A tyrosine sat in the middle of the site, among leucines and an isoleucine on a helical surface edged with charged side chains. It belonged to our target, a lysozyme inhibitor LprI-like N-terminal domain-containing protein from Enterobacterales, shown here as what may be just one domain. The binder was a nanobody of 117 residues. All the structures and binding effects that follow came from computational prediction, and none from a laboratory measurement.

The target sequence: MRRILAVILLYSSFSHSADICHNITTSDQVASCSESKKDLADEYLNKQYSALLSKVNSAYMNDEFLKQEFVKNIKVAQRDWIKFRDSNCQLYSFQIDNKSPAYQTTFNECVAKMSEARGKELAELSGNI

The starting nanobody: QVQLVESGGGLVQAGGSLRLSCAASGIILKNVDVAWYRQDPGKQRALVARIEVDGSTNYDDSVKGRFTISRDNAKNTVHLQMNSLKPEDTAVYYCNAESPFSKRQYWGQGTQVTVSS

Co-folded model of the target and the binder:
Amino acid sequence: MRRILAVILLYSSFSHSADICHNITTSDQVASCSESKKDLADEYLNKQYSALLSKVNSAYMNDEFLKQEFVKNIKVAQRDWIKFRDSNCQLYSFQIDNKSPAYQTTFNECVAKMSEARGKELAELSGNI
Amino acid sequence: QVQLVESGGGLVQAGGSLRLSCAASGIILKNVDVAWYRQDPGKQRALVARIEVDGSTNYDDSVKGRFTISRDNAKNTVHLQMNSLKPEDTAVYYCNAESPFSKRQYWGQGTQVTVSS
């Protein structure tokens, strides 16, 4: 009984988390699913960014100058990375009609992939502190 | 689904205080920038106070020294402590959450603050 309930809950959670990406029949639905993937990758990136800032604050609690410099450098790096990400993803969607749902899909999947990869990079940096 | 719910608005006499609260579900507020905006009738929403993921804060000049934004990560809430209230502080106040990278925004429904003379 517990295993059946756990399987049902996992199946329900899995179905619920994939509801917008399940039973896709139109280009608009593909684009909406890509938006969900981008949002999930963004949540992951935000989590890793927040965790990195927290780690710097605790690791450098006794050196306010280095703490502020490290936080400043992290923010600069992220600002530059965002500009690169958006420009890079525009390249991947350049040849697609920007009124087409396929444009949104291509751009969003590029952003999702880069954002997930960036989150892993920030997690690695956090682990080296 | 992301939901932001404001509370703590109401009617108060000039010189009084109010504490606005923004409770969130479906989003973790410590991972995003959170702000309070105000809206006057017929005008666009204007920034009142912001707290960023790194803890830095920004205030509109008209509220500096009177208002304080703070984050309670354990309760997944953000507060705006409003002291020394003036009639010109009368407005609808909105909670806003913004992803620092995607710039996706989420808005609450607003809470009315009315400051009487």

Residues are numbered sequentially along each chain, with no antibody scheme. That tyrosine was the target's Tyr49, and the nanobody met it with Val53 from CDR2 and Phe101 from CDR3. Around them, the binder's Asn31, Ser99 and Ser102 made hydrogen bonds, Glu52 and Asp54 paired with the target's Lys75, and Arg104 paired with the target's Asp39. Each round made one edit to the best design so far, which we will call the parent.

We began in CDR2 with Asp54Trp, and predicted affinity decreased sharply. The aspartate had rested against the target's Lys75 and formed a salt bridge with it. With tryptophan there, the complex could not be modelled reliably, so there were no new contacts to inspect. A plausible reading is that the large indole ring did not fit beside the lysine.

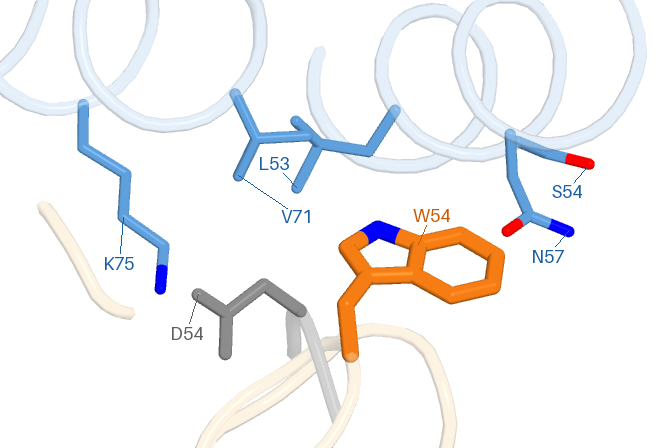
Asp54Trp near the target's Leu53, Val71 and Lys75, with the old side chain in gray, the new one in orange and target residues in blue. Dashes in these pictures mark polar contacts in a single prediction; the text follows the consensus of the predictions, so the two can differ.

Phe101Val, in CDR3, was computed to be strongly unfavorable. The phenylalanine had nestled among the target's Leu45, Tyr49, Gln78 and Ile82, while its backbone hydrogen-bonded to the target's Arg85. The variant had no trustworthy binding geometry. Valine is hydrophobic too, but it was probably too short to fill the space the ring had occupied.

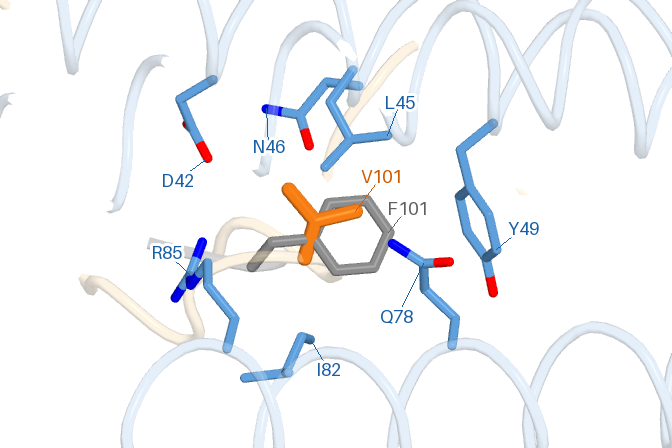
Phe101Val with the target's Leu45, Tyr49, Gln78, Ile82 and Arg85.

With Val53Trp, in CDR2, the nanobody was predicted to bind far more weakly. The valine had lain against the target's Tyr49 and Ser50, and the tryptophan variant found no convincing placement. A small branched side chain can sit close against a helix, where a double ring might well force the loop away.

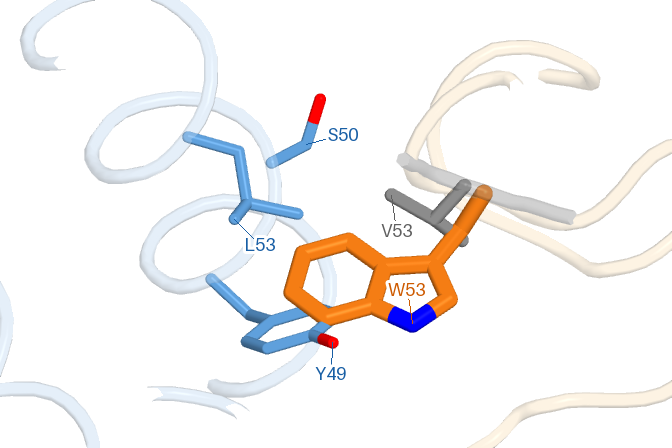
Val53Trp laid onto the parent's pose, beside the target's Tyr49, Ser50 and Leu53.

The next round tried Asn58Asp, also in CDR2, and predicted affinity increased greatly. Neither the asparagine nor the aspartate kept any steady contact with the target, so the contacts did not explain the gain. The edit adds a negative charge with little change in shape, and any effect on the loop or on longer-range electrostatics remained conjecture. This design became the parent.

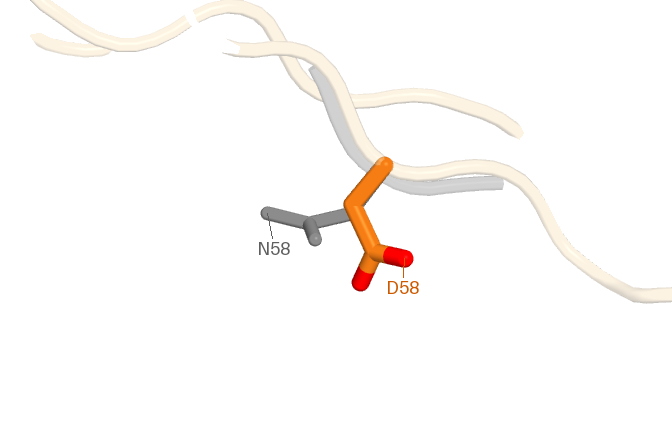
Asn58Asp, with no target residue close enough to be drawn.

Back in CDR3, Phe101Ile brought a large decrease in predicted affinity. In place of the ring's packing against the target's Leu45, Tyr49, Gln78 and Ile82, there was again no dependable model of the complex. Isoleucine is a carbon larger than valine, but it branches next to the backbone and has no flat face. The pocket seemed to ask for a particular shape as well as a nonpolar surface.

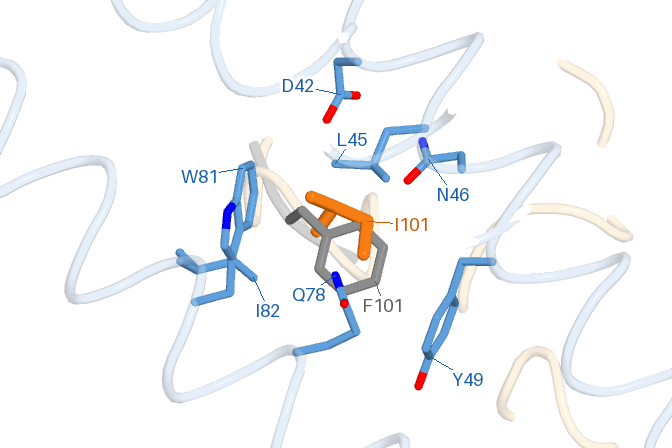
Phe101Ile among the target's Leu45, Tyr49, Gln78, Trp81 and Ile82.

Ser99Phe, in the same loop, was computed to be highly unfavorable. The serine had hydrogen-bonded to the target's Asp42 and Asn46, whereas the phenylalanine leaned on the target's Glu43. The binder's Arg104 gained a salt bridge to that glutamate, but its Ser102 stopped packing against Asp42. The new contacts apparently could not make up for a small hydroxyl fitted between two polar partners.

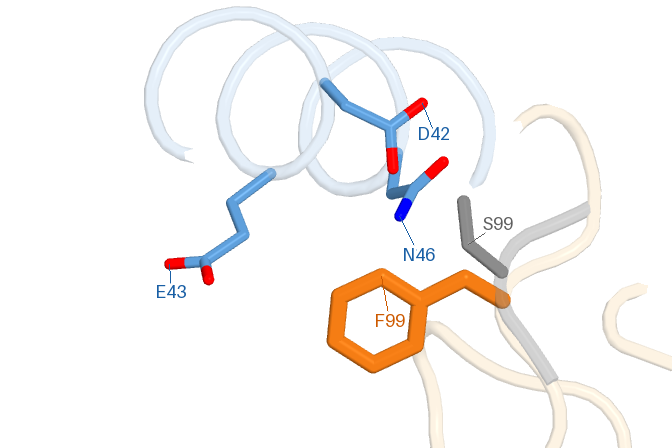
Ser99Phe beside the target's Asp42, Glu43 and Asn46.

After Ser56Gln, in CDR2, predicted affinity was essentially unchanged. The serine had only grazed the target's Lys75, and the longer glutamine reached it with a hydrogen bond. That lysine already had acidic partners on the binder, and an exposed hydrogen bond competes with water, which may be why the addition counted for so little. The parent kept its serine.

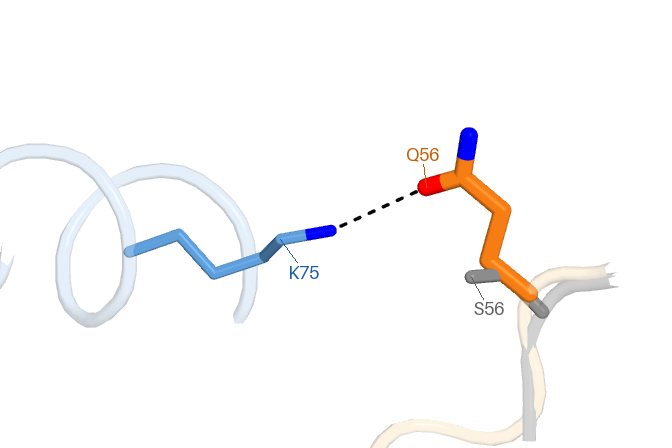
Ser56Gln next to the target's Lys75.

Moving to CDR1, the Asn31Ser variant was predicted to bind more weakly. The asparagine had packed against the target's Asn46 and hydrogen-bonded to its Ser50. Serine kept the packing but lost the hydrogen bond, while the binder's Ile28 came to touch the target's Lys47. The shorter side chain presumably could not span the distance that the amide had covered, and the parent stayed as it was.

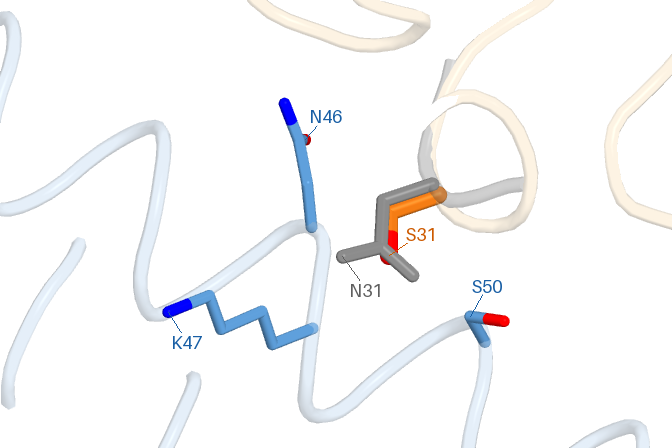
Asn31Ser with the target's Asn46, Lys47 and Ser50.

Phe101Trp put a larger aromatic into CDR3, and predicted affinity decreased steeply. The tryptophan still met the target's Leu45, Tyr49 and Gln78, but it touched Arg79 in place of Ile82, and the backbone hydrogen bond to the target's Arg85 was gone. Being aromatic was not sufficient. The bigger ring seemed to sit differently in the pocket, at the expense of the backbone's hold.

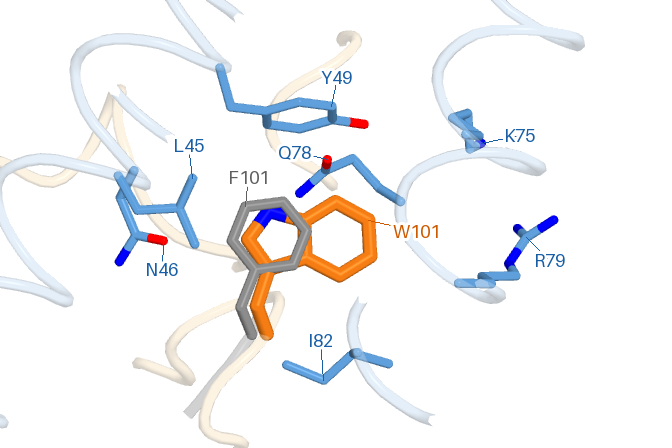
Phe101Trp among the target's Leu45, Tyr49, Gln78, Arg79 and Ile82.

Then came Val53Leu in CDR2, which was computed to be very unfavorable. In the current parent, the valine touched the target's Leu53 as well as its Tyr49 and Ser50. The binder's new leucine kept the tyrosine and serine but lost the target's leucine. Taken with the tryptophan result, this suggested a close fit in which even one more carbon, with the branch moved outward, was hard to accommodate.

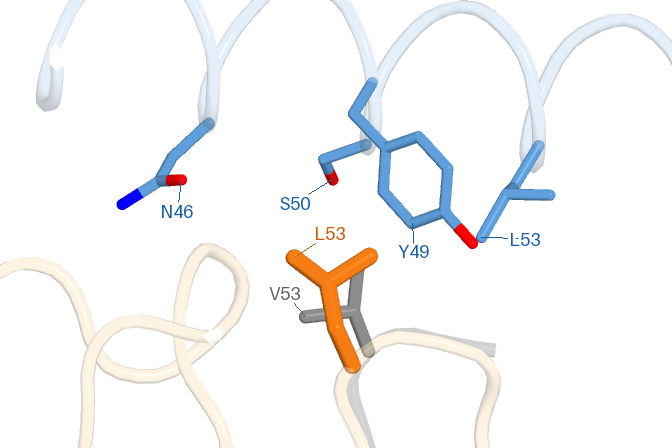
The binder's Val53Leu against the target's Tyr49, Ser50 and Leu53.

For Ser99Gly, in CDR3, the prediction was much weaker binding. The hydrogen bonds to the target's Asp42 and Asn46 disappeared, and glycine merely brushed Asn46, although the binder's Pro100 picked up packing against the target's Tyr49. Since glycine adds no bulk, crowding could not be the whole story at this position. The hydroxyl itself probably mattered, and glycine may also have loosened the loop.

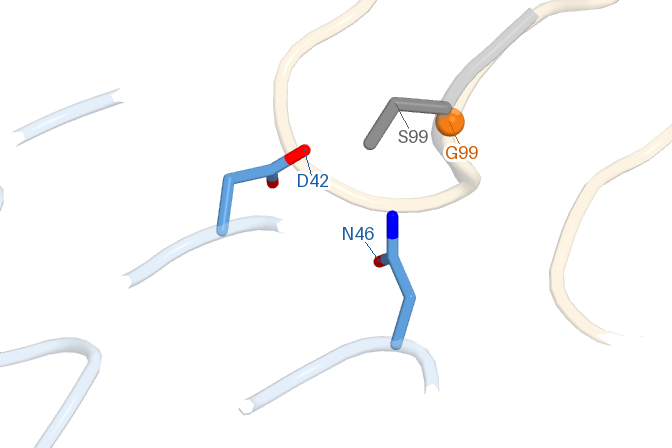
Ser99Gly near the target's Asp42 and Asn46.

A little further along CDR3, Ser102Asn decreased predicted affinity by a wide margin. The serine had packed against the target's Asp42 and hydrogen-bonded to it through both backbone and side chain. The variant gave no reliable complex. Asparagine can donate hydrogen bonds too, but its extra length probably prevented side chain and backbone from engaging the same carboxylate together.

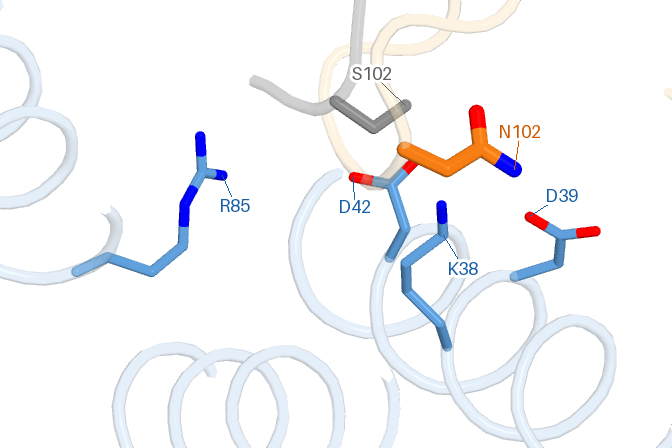
Ser102Asn laid onto the parent's pose, near the target's Lys38, Asp39, Asp42 and Arg85.

The CDR3 edit Pro100His was computed to be severely unfavorable. Proline had rested on the target's Asn46, and with histidine the nanobody's placement became uncertain. Proline restricts the backbone, and this one lay between the binder's Ser99 and Phe101, so it may have held both in position. The bulk of histidine could also have contributed, and this edit could not separate the two explanations.

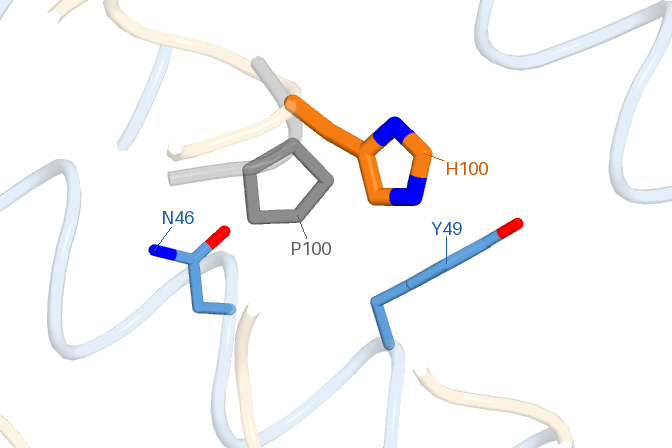
Pro100His beside the target's Asn46 and Tyr49.

With Ser99Asp, the nanobody was predicted to bind much more weakly. The serine's hydrogen bonds to the target's Asp42 and Asn46 gave way to a complex too uncertain to interpret. Aspartate is small and polar, but it normally cannot donate a hydrogen bond as a hydroxyl does. It would also bring a negative charge up to the target's Asp42, making repulsion a likely added cost.

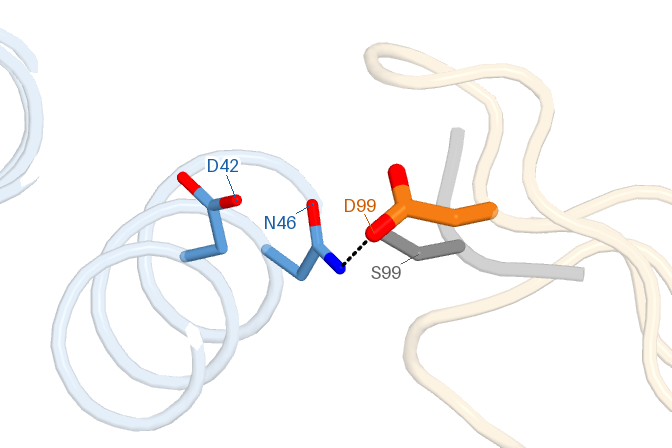
Ser99Asp with the target's Asp42 and Asn46.

In CDR1, Ile28Thr was computed to be favorable. Neither the parent's isoleucine nor the threonine touched the target consistently, so the contacts offered no explanation. Threonine keeps the branch next to the backbone while being smaller and more polar, which might suit a loop position open to water. The edit was carried forward alongside Asn58Asp in the new parent.

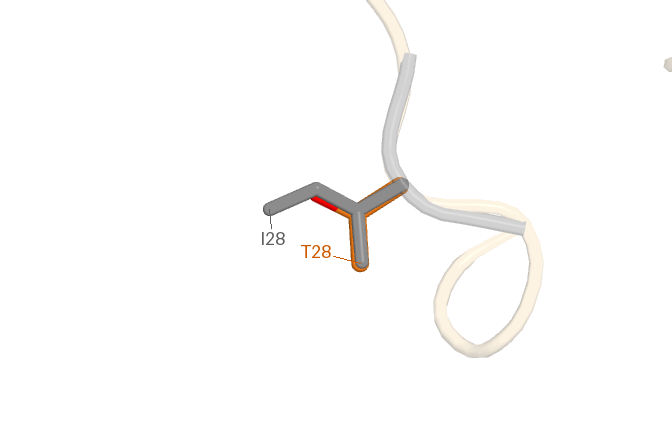
Ile28Thr, with no target residue near enough to appear.

Ser99Ile returned us to CDR3, and predicted affinity decreased substantially. Isoleucine had no side-chain group to replace the hydrogen bonds to the target's Asp42 and Asn46, and no credible binding arrangement emerged. Phenylalanine, glycine, aspartate and isoleucine differ widely, yet all lack serine's small hydroxyl, which was the simplest inference to fit them all.

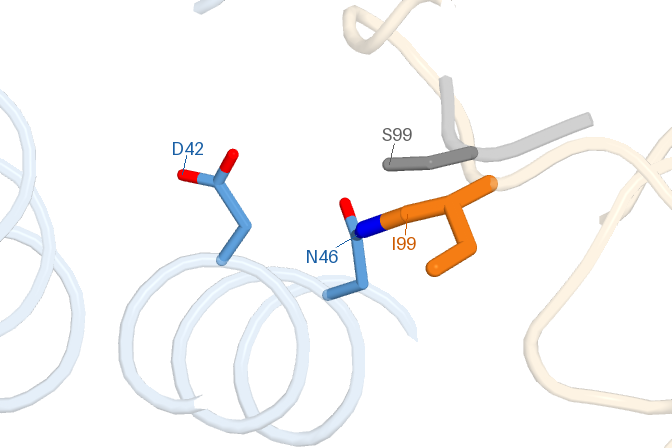
Ser99Ile next to the target's Asp42 and Asn46.

The Phe101Leu variant was predicted to bind far more weakly. Leucine reached the same target residues as the ring, Leu45, Tyr49, Gln78 and Ile82, but the backbone hydrogen bond to Arg85 was lost. The binder's Ser102 also lost its packing and backbone hydrogen bond with the target's Asp42, while Asn31 and Pro100 gained packing on the target's Ser50 and Tyr49, respectively. Phenylalanine seemed both to fill the pocket and to set the loop where its backbone could bond.

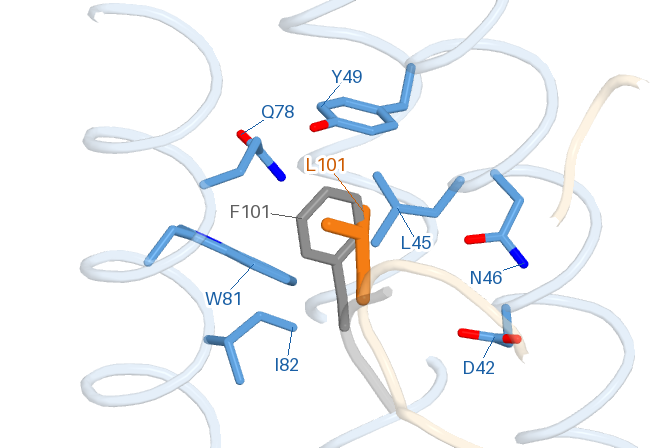
Phe101Leu among the target's Asp42, Leu45, Tyr49, Gln78 and Ile82.

Asp54Gly, in CDR2, left predicted affinity about where it was. The aspartate had packed against the target's Leu53 and Lys75 and formed a salt bridge with the lysine, while glycine made only a glancing contact with Leu53. The salt bridge therefore looked dispensable, perhaps because the binder's Glu52 also served that lysine. This supported bulk as the likelier trouble with tryptophan here. The parent was retained.

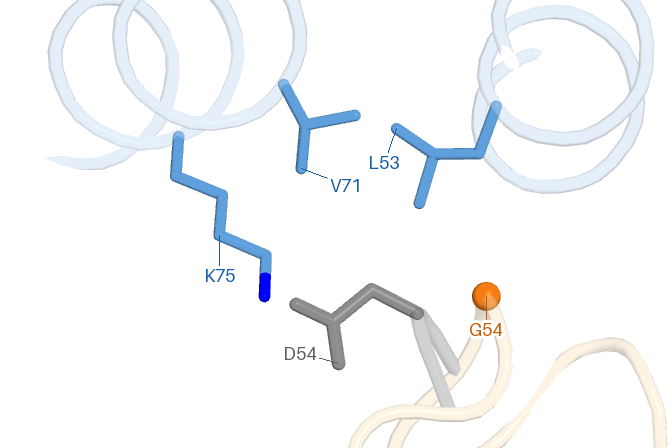
Asp54Gly near the target's Leu53, Val71 and Lys75.

The best design overall thus carried Asn58Asp and Ile28Thr. It was predicted to bind far more tightly than the starting nanobody, with a confidently modelled interface, although neither edited residue made steady contact with the target.

Its sequence: QVQLVESGGGLVQAGGSLRLSCAASGITLKNVDVAWYRQDPGKQRALVARIEVDGSTDYDDSVKGRFTISRDNAKNTVHLQMNSLKPEDTAVYYCNAESPFSKRQYWGQGTQVTVSS

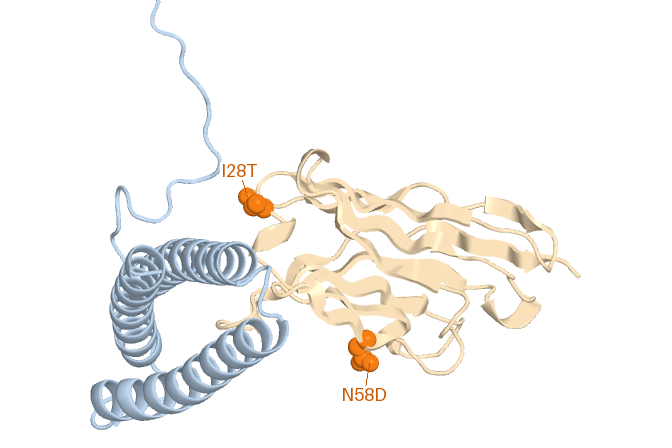
The whole final complex, with the target in pale blue, the binder in pale orange and the side chains changed by Ile28Thr and Asn58Asp as orange spheres.

So what did this target want from a binder? The predictions favored a closely fitted CDR3, with phenylalanine at 101 in the pocket formed by the target's Leu45, Tyr49, Gln78 and Ile82, and its backbone bonded to Arg85. They favored small hydroxyl side chains at binder positions 99 and 102, facing the target's Asp42, and proline at 100. Outside that loop, they preferred a compact valine at binder position 53 against the target's Tyr49, and the reach of asparagine at 31 to the target's Ser50. The salt bridges from the binder's Glu52 and Arg104 were present in the best design, but those residues were never varied.

The predictions argued against larger side chains at binder positions 53 and 102, a bulky ring at 54, an aliphatic residue or tryptophan at 101, and losing the hydroxyl at 99. Adding or removing a polar contact with the target's Lys75 made little computed difference. What they favored was keeping the central contacts intact, with aspartate at binder position 58 and threonine at 28, just outside the contact surface.